# Varying a nanobody against an EthD domain protein

The target was a bacterial EthD domain-containing protein: MINVSILYPYSATARFDFDYYLQQHMPLASKLLAPALLDMRVEKGISGSQPGSSPNFTALCQLQFESVESFLAAFMPIAGQLQGDIANFTDITPQIQFSEILLG

The starting nanobody, numbered sequentially along its chain, was: QVQLVESGGGLVQPGGSLRLSCVASGFPLSSYDFNWFRQAPGKEREFVAGVFPGEYYKYYADSVKGRFTVSRDDAKNTVYLQMNSLKPEDTGVYYCKRFEFFSPDSLWGQGTQVTVSS

Predicted complex (target, then binder):
């Protein structure tokens, strides 16, 4: 079991349209990545370690797959559709990490 | 200044081999995934192969598995595609792409022609 983390760093000047992301982009992603996509989680940043501080990330997305190979097989054929939609909700370059799920 | 330049294409008979190269300029190769795509006349670009930075993962479209091998030499800022057992359906323009998952940014090379014909 692996997790694909898509982390959108916070910037005071960056645009992130949560309404579009949740209502258009993520349903598209879920549809195009089925049946390989096992779980999807989206988080909106509240703050850093102190209340009232800026968050480190405006948004976090977590996608769960059986393996990196399973993710690649599902994603690469449709990558153009998902990545072509990114400009509709953000100008942020995300940080991407593939992780093995050890607990959860 | 930031660019990708493909080379090594040509005319080859079915069953033959070619090695494509993609030289990156203006950025460190080691920071990015790289993909090969191809485009046949009248068709959309299709994924062929990819390789992670300093990474053990190489991945391929089903149509080329076992025949094509992707590799990279970060010291030479170059990505390679070794194409063996070529078929007429492998004909097309082959593009190197700097790939970032879930990113609006994309950098393509200008392509190199591969023609597999008897």
């Amino acid at each position: 079991m692996i997790n694909v983390s898509i982390l959108y760093p916070y910037s005071a000047t960056a645009r992130f349209d949560f309404d579009y992301y949740l209502q258009q982009h993520m349903p598209l992603a879920s549809k195009l990545l089925a049946p390989a996509l096992l779980d999807m989680r989206v988080e909106k940043g509240i703050s850093g370690s102190q209340p009232g501080s800026s968050p480190n990330f405006t948004a976090l997305c977590q996608l769960q797959f059986e393996s990196v190979e399973s993710f690649l097989a599902a994603f690469m054929p449709i990558a153009g559709q998902l990545q072509g939609d990114i400009a509709n909700f953000t100008d942020i370059t995300p940080q991407i990490q593939f992780s093995e799920i050890l607990l959860g | 200044q930031v660019q990708l330049v493909e080379s090594g294409g040509g005319l080859v008979q079915p069953g033959g081999s070619l090695r494509l190269s993609c030289v990156a300029s203006g950025f460190p190769l080691s920071s990015y995934d790289f993909n090969w795509f191809r485009q046949a006349p009248g068709k959309e670009r299709e994924f062929v192969a990819g390789v992670f930075p300093g990474e053990y993962y190489k991945y391929y479209a089903d149509s080329v598995k076992g025949r094509f091998t992707v590799s990279r030499d970060d010291a030479k800022n170059t990505v390679y595609l070794q194409m063996n057992s070529l078929k007429p359906e492998d004909t097309g323009v082959y593009y190197c792409k700097r790939f970032e998952f879930f990113s609006p940014d994309s950098l393509w090379g200008q392509g190199t022609q591969v023609t597999v014909s008897s």

Nothing here was measured; all structures and binding effects are computational predictions.

The binder was first altered by Leu29Ile + Phe102Ile. Leu29 in CDR1 had no stable target contact, while Phe102 in CDR3 lay against the target's Ile6, Phe71, Phe75 and Ile96 and made a backbone hydrogen bond to Gln83. The predicted grip tightened greatly, and this variant became the template. Ile29 still made no stable contact, Ile102 rested on target Thr93, and binder Asn35, Tyr57 and Tyr59 gained contacts along the target's helix. A smaller residue at 102 may have let the nanobody settle better, though neither swap was tested alone.

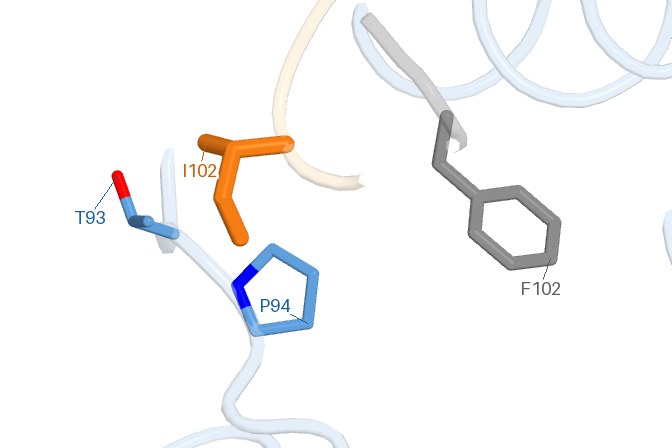
Phe102Ile near target Thr93 and Pro94, with the old binder overlaid on the new pose, the old side chain gray, the new one orange and target residues blue. Only one of the repeated predictions is pictured each time, with dashes for its possible hydrogen bonds; the text follows the consensus of the predictions, so the two can differ.

Tyr59Glu replaced a CDR2 ring that covered Glu69, Leu72, Ala73 and Met76 on the target's helix. In this variant, the modelled hold was far weaker, and the template stayed. No reliable pose emerged, but a negative charge probably suited neither the greasy surface nor nearby Glu69.

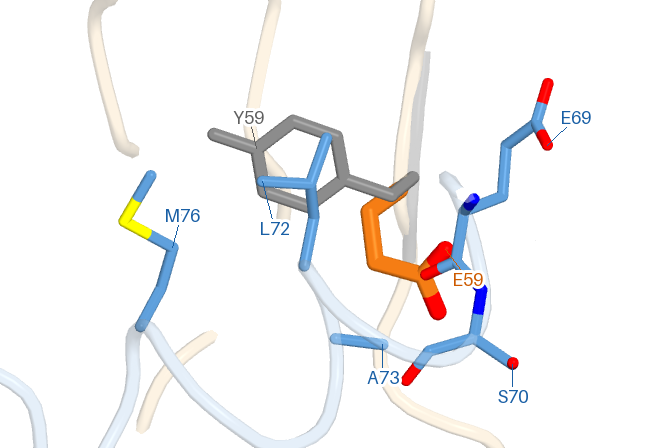
Tyr59Glu overlaid on the earlier pose, beside target Glu69, Leu72, Ala73 and Met76.

Asp33Trp + Tyr59Ile changed the same tyrosine along with Asp33 in CDR1, which only grazed target Met76. The predicted grip was looser than before. Trp33 reached the target's Leu72 and Met76, while Ile59 kept the tyrosine's partners except Glu69. Binder Asn35 and Phe52 lost their contacts. Either the bulky tryptophan or the missing ring could have been responsible.

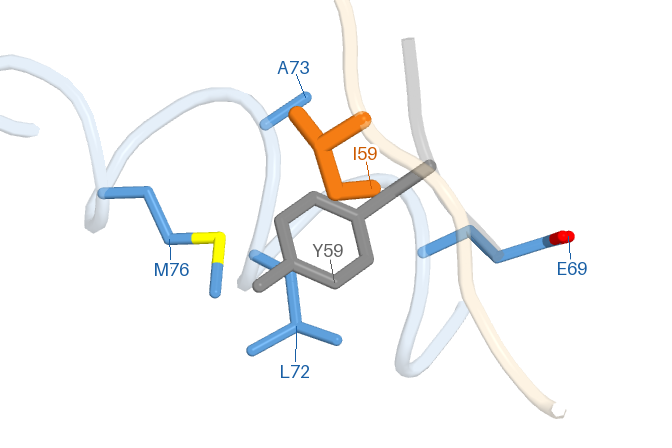
Tyr59Ile beside target Glu69, Leu72, Ala73 and Met76.

Phe101Pro removed a CDR3 ring that sat among the target's Phe71, Phe75, Ile96 and Phe98. The swap impaired predicted binding. Proline preserved the backbone hydrogen bond to target Gln83 but none of the hydrophobic contacts, suggesting that this patch needed a large side chain to fill it.

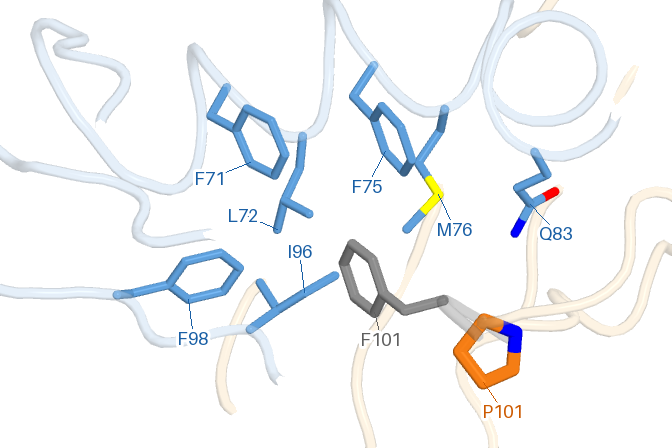
Phe101Pro with target Phe71, Phe75, Gln83, Ile96 and Phe98.

Pro104Tyr enlarged a CDR3 residue that leaned on target Gln83. Computed binding resembled that of the template, which was retained. Tyr104 touched the target's Gln83 and Gly84 and hydrogen-bonded to the Gln83 backbone. That bond may only have replaced one with water, for little net gain.

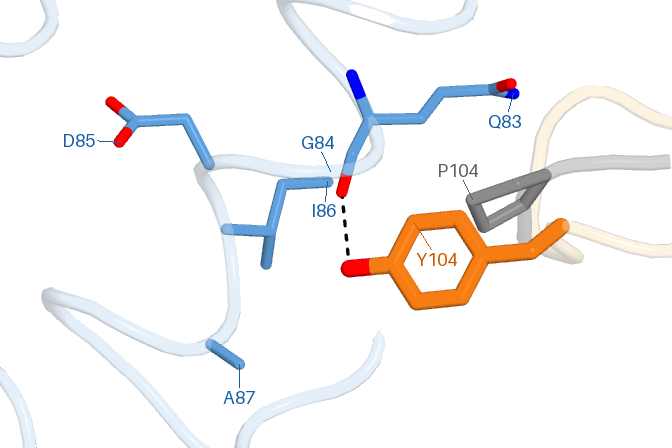
Pro104Tyr beside the target stretch from Gln83 to Ala87.

Phe52Trp + Ser103Asp changed a CDR2 ring lying on the target's Leu72 and Phe98, and a CDR3 serine that brushed Gln83. The predicted verdict was impairment. Trp52 kept the same partners, and Asp103 had no lasting contact. Extra bulk or added charge might have been the cost, but the contacts did not settle it.

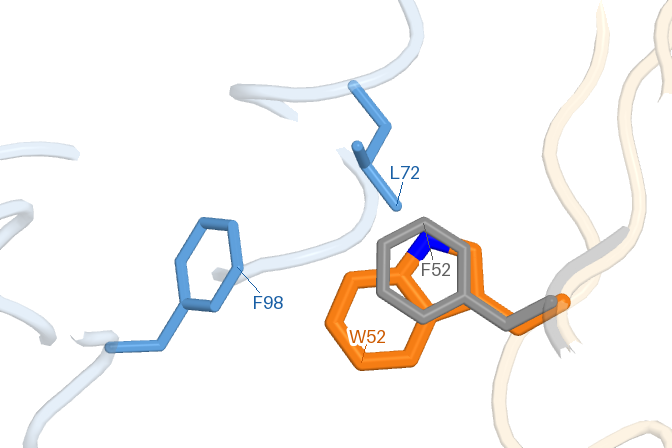
Phe52Trp beside target Leu72 and Phe98.

The binder was next altered by Ile102Phe + Asp105Glu, both in CDR3. Ile102 had touched target Thr93, and Asp105 had no regular partner. The modelled grip loosened sharply. Glu105 found no partner either, while Phe102 returned to the target's hydrophobic patch around Ile6, Phe71 and Phe75. Binder Asn35, Phe47 and Tyr57 each lost a contact, so lodging the ring there may have compromised the fit elsewhere, although Glu105 could have contributed.

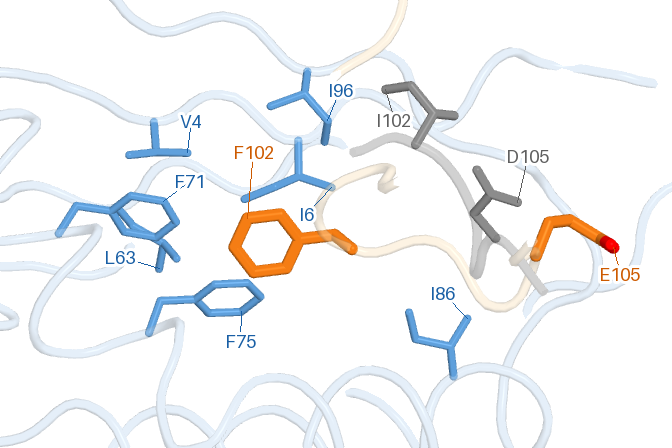
Ile102Phe + Asp105Glu, with the old binder overlaid on the new pose, near target Ile6, Leu63, Phe71, Phe75 and Ile96.

Tyr59His + Phe99Leu changed two rings on the target's helix: Tyr59 over Glu69, Leu72, Ala73 and Met76, and CDR3's Phe99 over Phe75, Met76, Ala79 and Gln83. In this variant, the predicted hold was much weaker. The binder could not be placed with confidence, so reduced hydrophobic coverage by the two smaller side chains was only a plausible explanation.

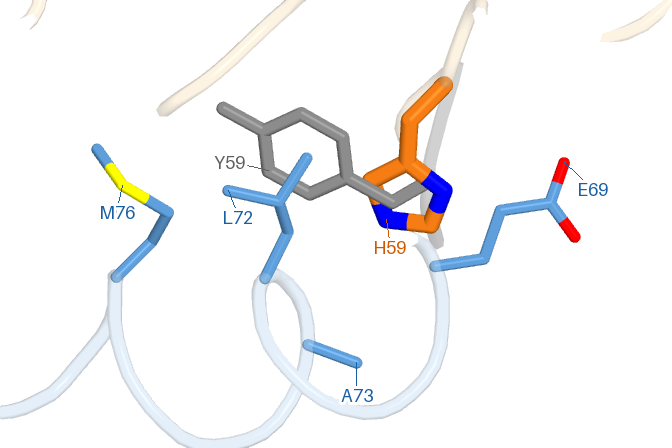
Tyr59His with target Glu69, Leu72, Ala73 and Met76.

Tyr59Phe removed just the hydroxyl from that helix-facing tyrosine. The computed grip was looser than before. Phe59 touched the same four target residues, so the contacts did not explain the loss. The hydroxyl may have suited the partly polar surroundings near target Glu69.

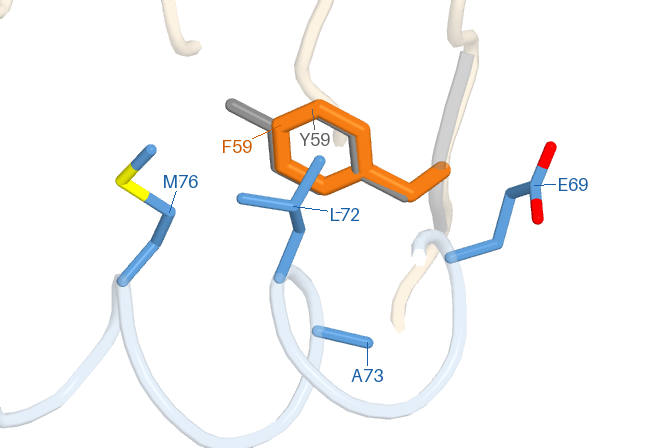
Tyr59Phe against target Glu69, Leu72, Ala73 and Met76.

Asp33Tyr replaced the CDR1 aspartate that skimmed target Met76. It improved predicted binding and was carried into the template. Tyr33 lay on the target's Leu72 and Met76, while binder Phe52 and Pro104 lost contacts. An aromatic ring probably matched these nonpolar side chains better than a carboxylate did. Tryptophan had reached the same pair, but its effect was entangled with Tyr59Ile.

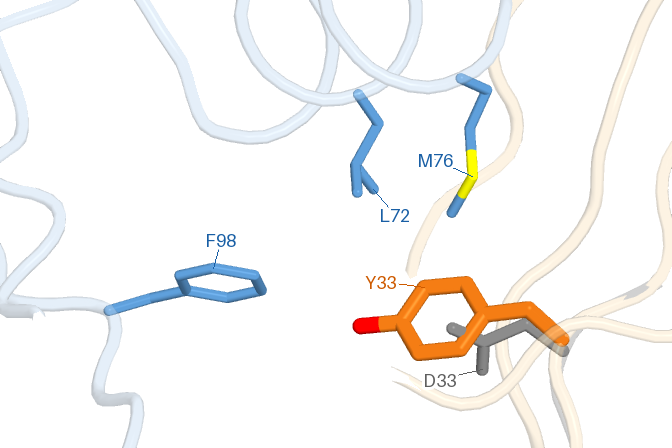
Asp33Tyr near target Leu72, Met76 and Phe98.

Tyr57Gly stripped away a CDR2 side chain that covered the target's Val68, Glu69 and Leu72. Predicted binding trailed far behind the template's. Gly57 made no stable contact, and binder Phe47, Tyr59 and Phe99 each lost one. Gains by binder Phe52 and Tyr56 apparently could not replace a ring that braced this end of the interface.

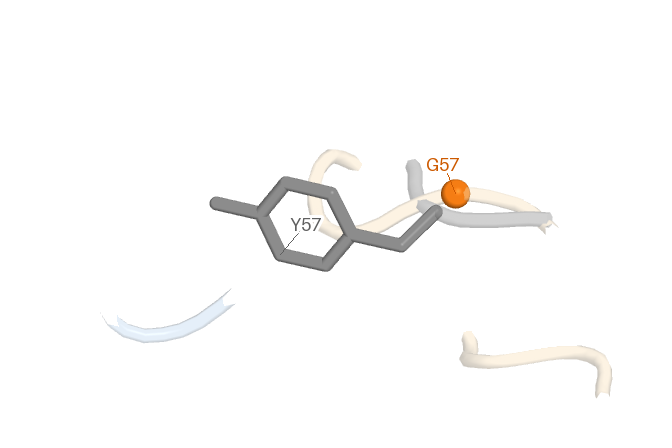
Tyr57Gly, with the old binder overlaid on the new pose and no target residue close enough to draw.

Lys58Thr changed a CDR2 residue at the fringe of target Glu69. The computed verdict was essentially no change, and the swap was not kept. Thr58 was just as peripheral, suggesting that the lysine's charge had contributed little.

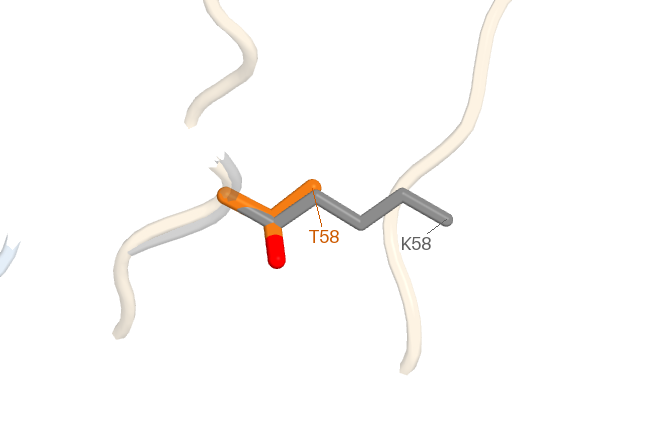
Lys58Thr, with no target residue near enough to show.

The binder was then altered by Pro53Gly, at a CDR2 position with no lasting target contact. Its predicted grip tightened, making this the new template. Gly53 also had no stable contact, but binder Tyr57 now reached target Phe98, while binder Ile102 eased away from Thr93. Glycine's backbone freedom may have helped the loop position its neighbours.

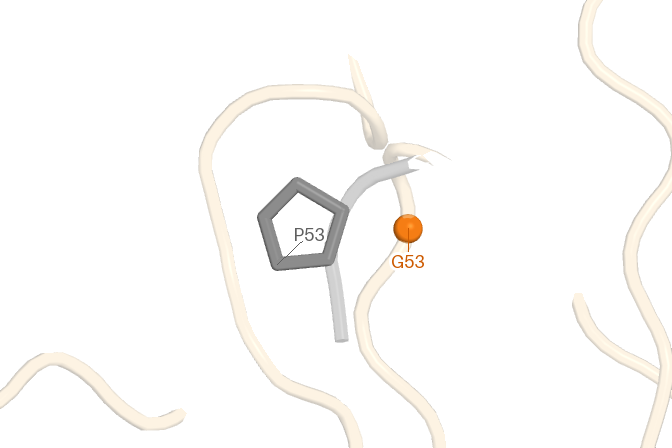
Pro53Gly, with no target residue within drawing range.

Asn35Tyr + Tyr59Phe changed a CDR1 residue touching target Met76, and the tyrosine that now covered Leu72, Ala73 and Met76. In this variant, the modelled hold was far weaker. Tyr35 still met Met76, but Phe59 shifted to the target's Glu69 and Leu72, and the binder's framework Phe47 lost Met76 and Pro77. Tyr59Phe had already been unfavorable on an earlier template, and a bulky residue at 35 may have added crowding.

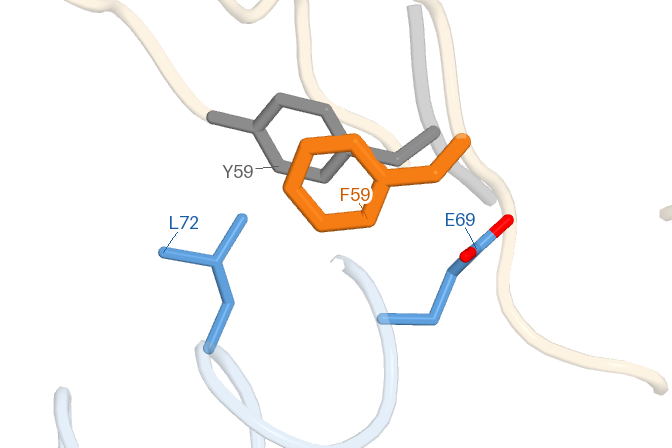
Tyr59Phe near target Glu69 and Leu72, with the old binder overlaid on the new pose.

Lys58Thr + Ile102Phe changed two residues with only glancing contacts, Lys58 to target Glu69 and Ile102 to target Thr93 and Pro94. The predicted grip was about as tight as before, and the template stayed. Thr58 remained peripheral. Phe102 met the target's Ile86, Pro94 and Ile96 and gained a backbone hydrogen bond to Gln83 as binder Phe101 lost its own. This time the ring stayed off target Phe71 and Phe75, which may explain why it was tolerated.

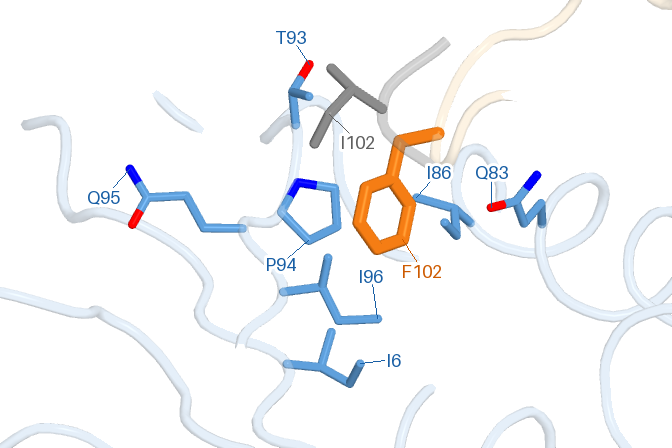
Ile102Phe with target Gln83, Ile86, Thr93, Pro94 and Ile96.

Asn35Val put a branched, nonpolar residue in place of the asparagine beside target Met76. It severely impaired predicted binding. Val35 kept that contact, but binder Tyr33 lost both Leu72 and Met76, and binder Tyr57 lost Leu72. Asparagine's shape or polarity may have helped keep the surrounding rings in position.

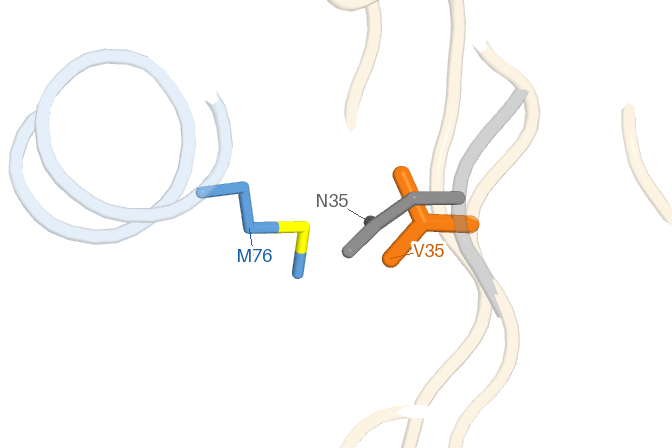
Asn35Val beside target Met76.

Pro104Asp replaced a CDR3 proline that by now only brushed target Gln83. Computed binding resembled the template's, and the swap was not adopted. Asp104 had no stable contact, consistent with a tolerant position at the interface's edge.

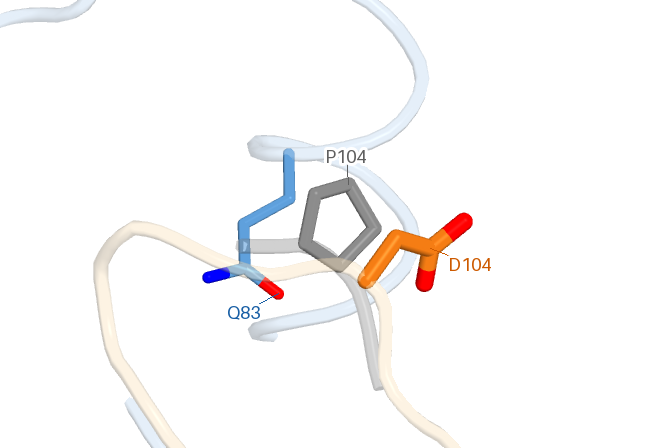
Pro104Asp near target Gln83.

The best design carried Leu29Ile + Asp33Tyr + Pro53Gly + Phe102Ile, had a confidently modelled interface, and was predicted to bind far better than the start: QVQLVESGGGLVQPGGSLRLSCVASGFPISSYYFNWFRQAPGKEREFVAGVFGGEYYKYYADSVKGRFTVSRDDAKNTVYLQMNSLKPEDTGVYYCKRFEFISPDSLWGQGTQVTVSS

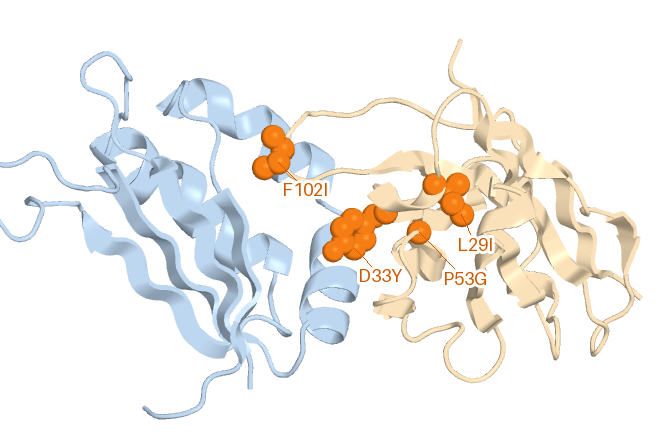
The final complex, with the target pale blue, the binder pale orange and side chains that differ from the start as orange spheres.

The predictions favored aromatic side chains gathered around the target's nonpolar helix face, especially Leu72 and Met76. Binder Tyr33, Phe47, Tyr57 and Tyr59 covered that region, with a compact, polar Asn35 beside them. Binder Phe99 continued along the helix, and Phe101 filled the patch formed by target Phe71, Leu72, Phe75, Ile96 and Phe98. Backbone hydrogen bonds from binder Glu100 and Phe101 to target Gln83 completed the interface.

Around this core, the predictions favored glycine at binder position 53 and tolerated the swaps tried at 58 and 104. Isoleucine looked the safer choice at 102, where phenylalanine's effect seemed to depend on context. They argued against removing the rings at 57 or 101, putting valine or perhaps anything bulky at 35, and replacing Tyr59, even with phenylalanine.